Engineer: The target is a DUF104 domain-containing protein from Actinomycetota.

Target sequence: MSLRGHTIEQTATLPDGRHVTVHVGVPEDPYIPRRELETVDVELHAGGRVLAAVNTVLDPDQESEALQLAREIKKGLESGELKPTASSIEPLADTLR

Starting binder: MSWKEYLRESAGADPKDLDKLERIIRRLEGGGPEVSLSEVEREIRVVNRIYNKLLNYEIGASPEEAARVRPILVRLRRVRRRLLEKRRELEAAQ

The two are predicted to dock like this:
């Protein structure tokens, strides 16, 4: 199963009690059909809103790596090592492939 | 205002990254010397950094400003698509 038909979700409870959901998948684009996008993004969601988003170096067929990335971001968010910001998670998104 | 100025001034993209992006675009549009797999990987990261700045700027933007952002995001996604295709070609050739 590819990320074109499936988004990976991991929910983190931050040290301050906030709930943040980590989404990893092919983003929505009003101009480019999802089947034609070659990008996988991480999005951080809370309260129905996107807090932050970053591109990854992953291809849409790399589901195992996407799941690993989501779990690492969740772990870092829960421990407080990562903040729920684009700048905090971007280094992880650049390295896991 | 040019897309380069917009990215620098509004989204806060690094001027050095923007110079690299311009060279990437020119190579992809007009052909340039062949590049290695490691260079393509570095180029993808440059595009990602710029894209991330603009994407997160869009998240906080008004609807009017978001509409100005969208064409630039679409162009960046297409540049990135070309680089990902090249990465796959070079990986297959090893």

All structures, and all verdicts on whether binding improves, weakens or holds, are computed rather than measured.

The first variant puts tyrosine in place of Glu91, which reaches from the binder's fourth helix to form a salt bridge with target Arg97. What happens?

Analyst: It is expected to hurt. The binder no longer has a reliable placement on the target, possibly because neutral tyrosine cannot replace the charge pairing.

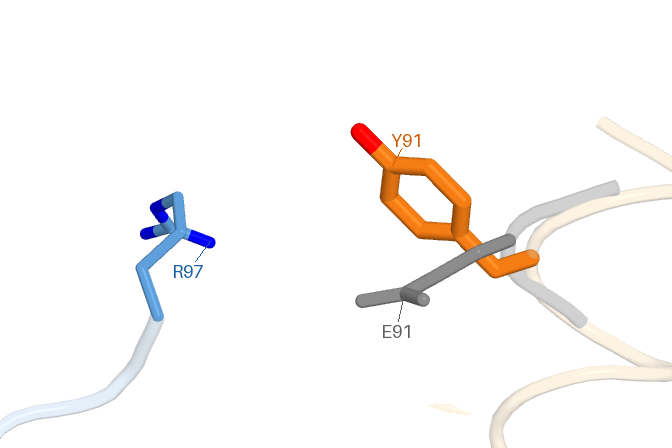
Tyrosine (orange) in place of binder Glu91 (gray), with target Arg97 in blue. Throughout, dashed lines are the polar contacts of just the one model drawn; the description keeps to bonds found in a majority of the models.

Engineer: What about tyrosine in place of Arg81, which rests against target Glu38 from the same helix?

Analyst: Predicted binding is about the same. Tyrosine also lies against Glu38, suggesting that this contact needs no positive charge. The starting design remains the baseline.

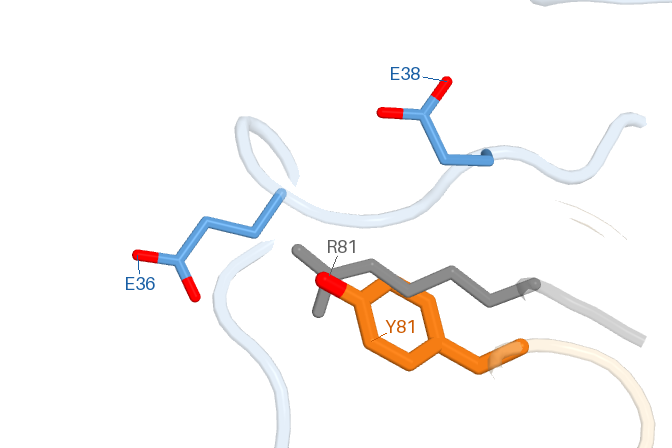
Tyrosine in place of binder Arg81, with target Glu36 and Glu38.

Engineer: Next come leucine in place of Ile59, which touches target Val50 and Ala52 from the third helix, and alanine in place of Glu91, the partner of target Arg97.

Analyst: This variant is less likely to bind, by the model, and its position is uncertain. An altered hydrophobic fit or the missing salt bridge could be responsible.

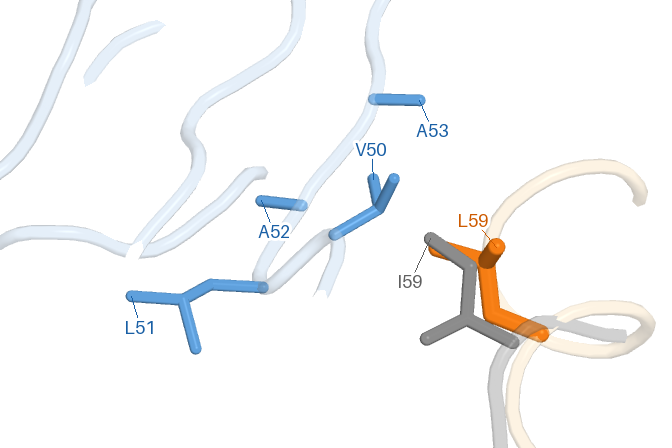
Leucine in place of binder Ile59, with target Val50, Leu51, Ala52 and Ala53.

Engineer: And arginine in place of Asn48 with tryptophan in place of Val74? The originals touch target Asn55 and Ile32, respectively.

Analyst: The pair is expected to make little difference, so neither stays. Arginine hydrogen-bonds to target Asn55 and pairs with Asp94, while tryptophan covers the target's loop from Asp29 to Tyr31. Losses elsewhere, including binder Arg70's salt bridge to target Asp29, may offset those gains.

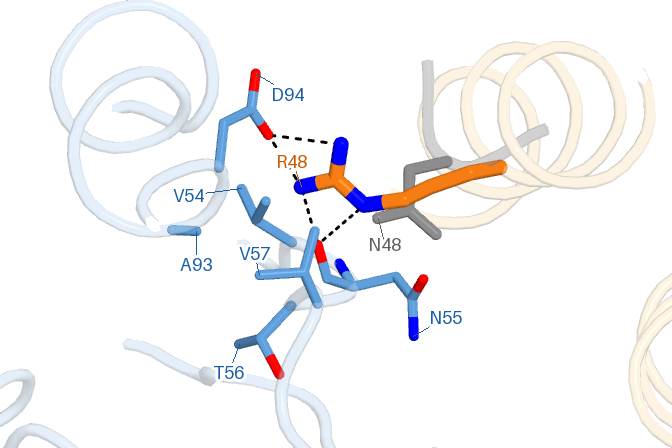
Arginine in place of binder Asn48, with target residues including Asn55 and Asp94.

Engineer: In the third helix, binder Asn56 hydrogen-bonds to the backbone of target Ala53. How does histidine in place of Asn56 fare?

Analyst: The model makes binding far less likely and finds no dependable arrangement. A strand's backbone needs its partner at the proper distance and angle, and histidine's ring probably cannot reproduce the small amide's geometry.

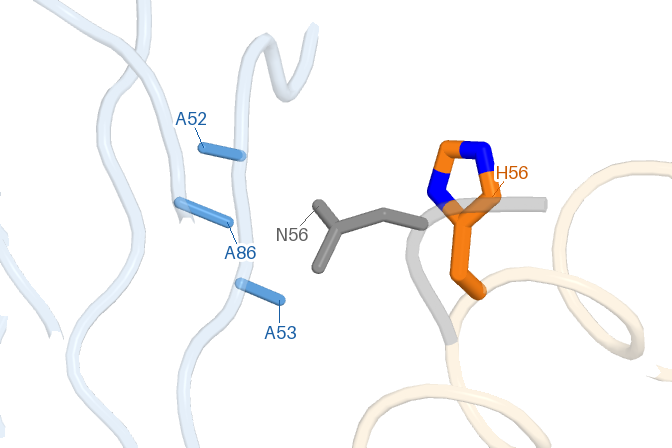
Histidine in place of binder Asn56, with target Ala52, Ala53 and Ala86.

Engineer: What about lysine in place of Arg88, a fourth-helix residue salt-bridged to target Asp59?

Analyst: Expected binding hardly changes, and the baseline stands. Lysine keeps the charge but makes no lasting target contact, so this particular bridge seems dispensable.

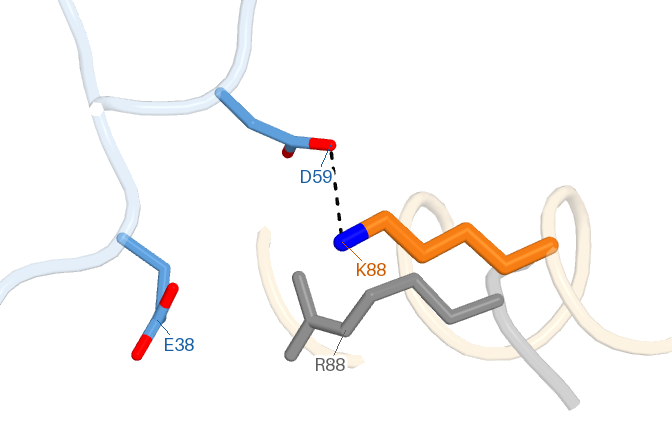
Lysine in place of binder Arg88, with target Glu38 and Asp59.

Engineer: Suppose we have valine in place of Arg88, that same partner of target Asp59, plus threonine in place of Arg45, which grazes target Asp94.

Analyst: Together they are expected to hurt, and no clear binding arrangement emerges. Removing two positive charges may weaken attraction to this acidic surface, and both new residues are beta-branched, which helices tend to disfavor. Their separate effects are unknown.

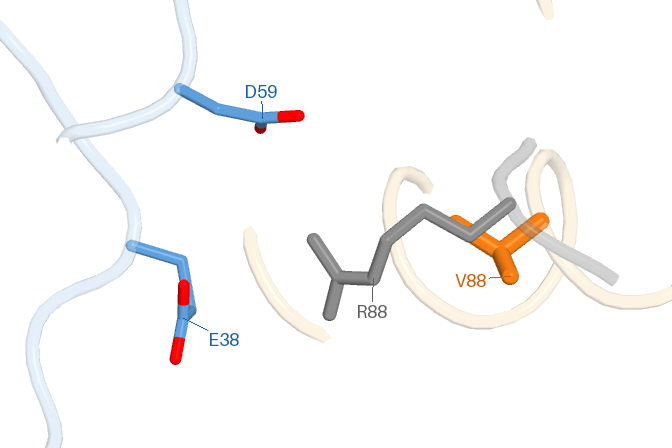
Valine in place of binder Arg88, with target Glu38 and Asp59.

Engineer: Now take phenylalanine in place of Tyr51, which lies against target Asn55, and tyrosine in place of Leu73, a fourth-helix residue with no consistent target contact.

Analyst: That variant is far more likely to bind, by the model, and becomes the baseline. Binder Tyr73 rests against target Asp29 and hydrogen-bonds to it, while binder Phe51 only brushes target Asn55. Some contacts disappear, including binder Arg70's bridge to Asp29. The new hold on the target's loop may explain the gain, but removing the hydroxyl at binder position 51 could also matter.

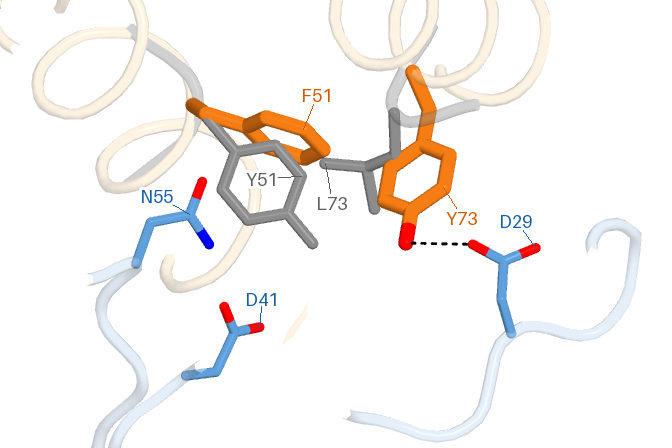
Phenylalanine in place of binder Tyr51 and tyrosine in place of Leu73, with target Asp29, Asp41 and Asn55.

Engineer: Binder Arg70 now touches target Tyr31 and hydrogen-bonds to it. What does asparagine in place of Arg70 do?

Analyst: It is expected to hurt badly. Asparagine keeps a hydrogen bond to Tyr31 but loses the packing. Arginine's length, and perhaps its charge near target Asp29, seem to supply something that bond alone cannot.

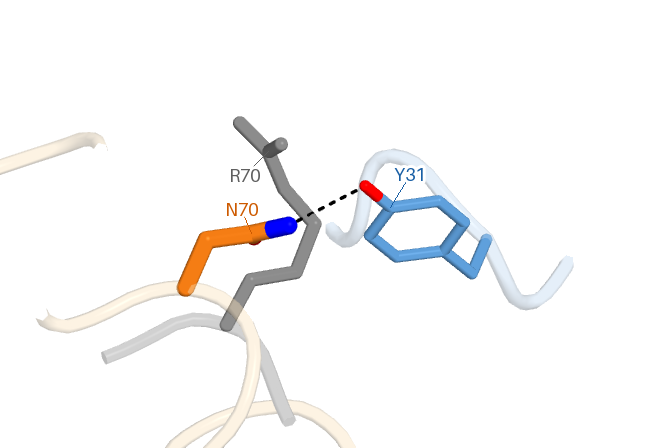
Asparagine in place of binder Arg70, with target Tyr31.

Engineer: How about leucine in place of Asn56, which bonds to target Ala53's backbone, with tyrosine in place of Glu91, which pairs with target Arg97 near the like-charged Asp59?

Analyst: Binding becomes far less likely in the model, with no trustworthy placement. Leucine's side chain cannot hydrogen-bond and tyrosine cannot form the salt bridge. Single substitutions at both positions also fare poorly, so both may contribute.

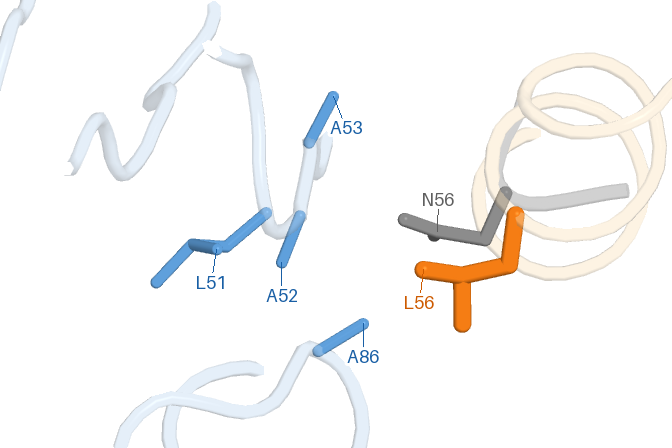
Leucine in place of binder Asn56, overlaid on the earlier design's pose, with target Leu51, Ala52, Ala53 and Ala86.

Engineer: Consider tyrosine in place of Arg49, which skims target Glu90 and Asp94, and arginine in place of Leu84, which sits against target Glu38.

Analyst: These are expected to hurt greatly, leaving the complex poorly defined. One removes a positive charge near acidic residues, and the other may crowd the interface, but neither can be singled out.

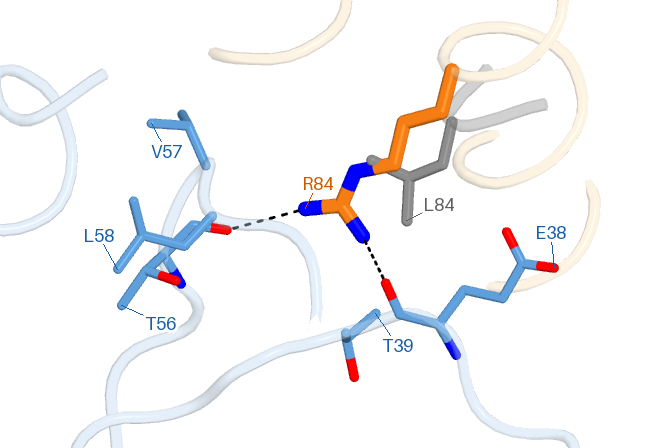
Arginine in place of binder Leu84, with target residues including Glu38 and Thr39.

Engineer: What follows from lysine in place of Leu55, which contacts target Ala53 from the third helix?

Analyst: The design is more likely to bind, by the model, and this is the new baseline. Lysine retains the Ala53 contact, forms a salt bridge with target Asp41 and hydrogen-bonds to target Asn55. Its carbon chain apparently does leucine's job while its charged tip reaches polar partners on the target's strands.

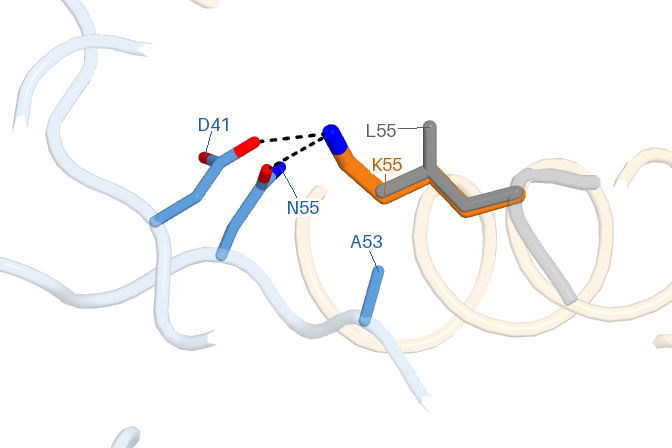
Lysine in place of binder Leu55, with target Asp41, Ala53 and Asn55.

Engineer: And histidine in place of Leu84, which now has only a glancing contact with target Glu38?

Analyst: By the model, it is much less likely to bind, and no convincing complex forms. Such a light contact doesn't explain the result, though both variants with a polar residue here do badly.

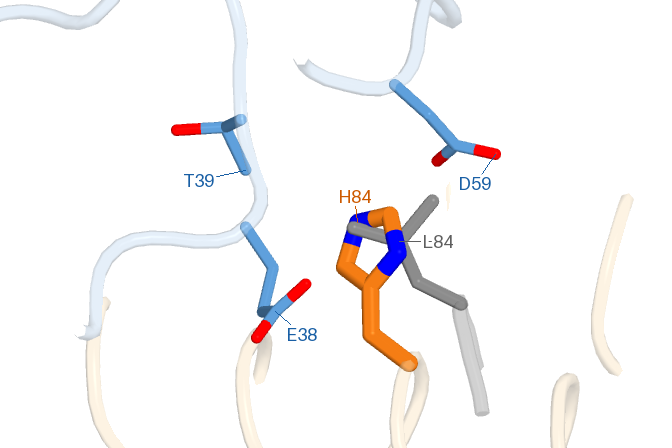
Histidine in place of binder Leu84, with target Glu38, Thr39 and Asp59.

Engineer: Another variant has glutamate in place of Arg45, now against target Asp94, and leucine in place of Lys55, which engages target Asp41, Ala53 and Asn55.

Analyst: The combination is expected to hurt severely, and the binder's placement becomes uncertain. Leucine gives up lysine's polar contacts, but earlier baselines dock with leucine there. That suggests an added cost from glutamate, plausibly repulsion from target Asp94.

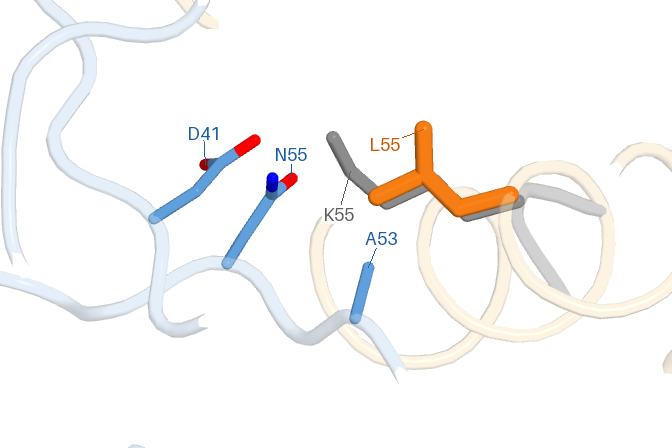
Leucine in place of binder Lys55, with target Asp41, Ala53 and Asn55.

Engineer: Binder Arg87 bonds to target Val57's backbone, pairs with Asp59 and lies against Arg97 despite their like charges. What about phenylalanine in place of Arg87?

Analyst: That makes binding far less likely, by the model. The ring touches target Leu96 but makes neither polar interaction, and binder Asn48 and Lys55 lose contacts too. Arginine's anchoring seems to outweigh any repulsion from target Arg97.

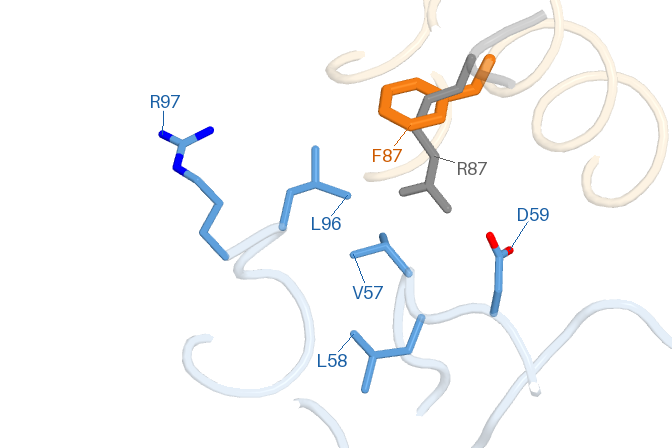
Phenylalanine in place of binder Arg87, with target Val57, Asp59, Leu96 and Arg97.

Engineer: What about alanine in place of Arg77? From the fourth helix, that arginine forms a salt bridge with target Asp29 and touches Ile32 and Leu37.

Analyst: It is expected to help, and joins the baseline. Alanine only grazes target Glu36 and Leu37, but binder Arg80 and Leu84 now meet target Thr39, and binder Arg81 meets target Glu36. A smaller side chain may let the helix settle more snugly, repaying the lost bridge.

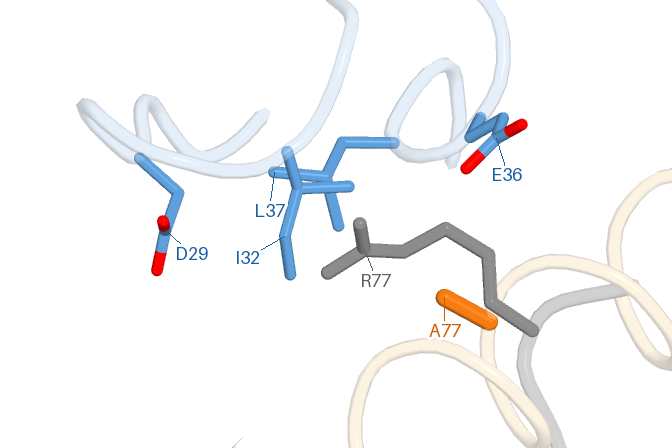
Alanine in place of binder Arg77, with target Asp29, Ile32, Glu36 and Leu37.

Engineer: And leucine in place of Glu58, a third-helix residue without a persistent target contact?

Analyst: The model finds this variant less likely to bind, so it is dropped. Leucine reaches target Tyr31, but binder Lys55 loses its hydrogen bond to target Asn55. The added packing may come at the expense of the polar fit.

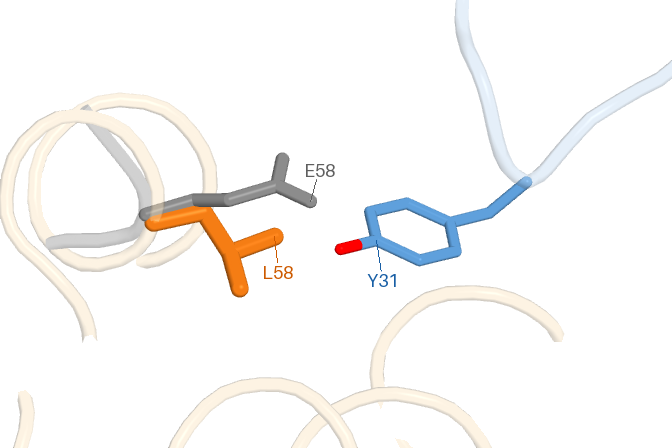
Leucine in place of binder Glu58, with target Tyr31.

Engineer: Which design comes out best overall?

Analyst: The one carrying Phe51, Lys55, Tyr73 and Ala77. By the model, it is far more likely to bind than the start, and its interface is confidently predicted.

Its sequence is: MSWKEYLRESAGADPKDLDKLERIIRRLEGGGPEVSLSEVEREIRVVNRIFNKLKNYEIGASPEEAARVRPIYVRLARVRRRLLEKRRELEAAQ

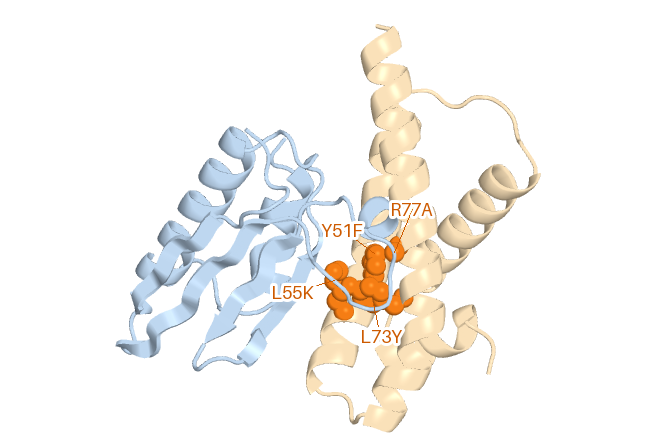
The whole final complex, with the target pale blue, the binder pale orange and side chains that differ from the start as orange spheres.

Engineer: What does this target want from a binder?

Analyst: Along the binder's third helix, the predictions favor side chains that match the target's strands. Asparagines at 48, 52 and 56 bond to the backbone, Ile59 supplies hydrophobic contact, and Lys55 reaches target Asp41.

On the fourth helix, they favor long, positive Arg70 and Arg87 near target Asp29 and Asp59, glutamate at 91 opposite target Arg97, leucine at 84 and a small residue at 77. Binder Phe51 and Tyr73 are favored as a pair, ending up against target Asn55 and Ile32.

They disfavor replacing binder Asn56, shortening Arg70, making position 84 polar, trading the charges at 87 or 91 for aromatic rings, and probably placing an acid at 45. Added contacts seem worthwhile only when they outweigh what the rest of the interface loses.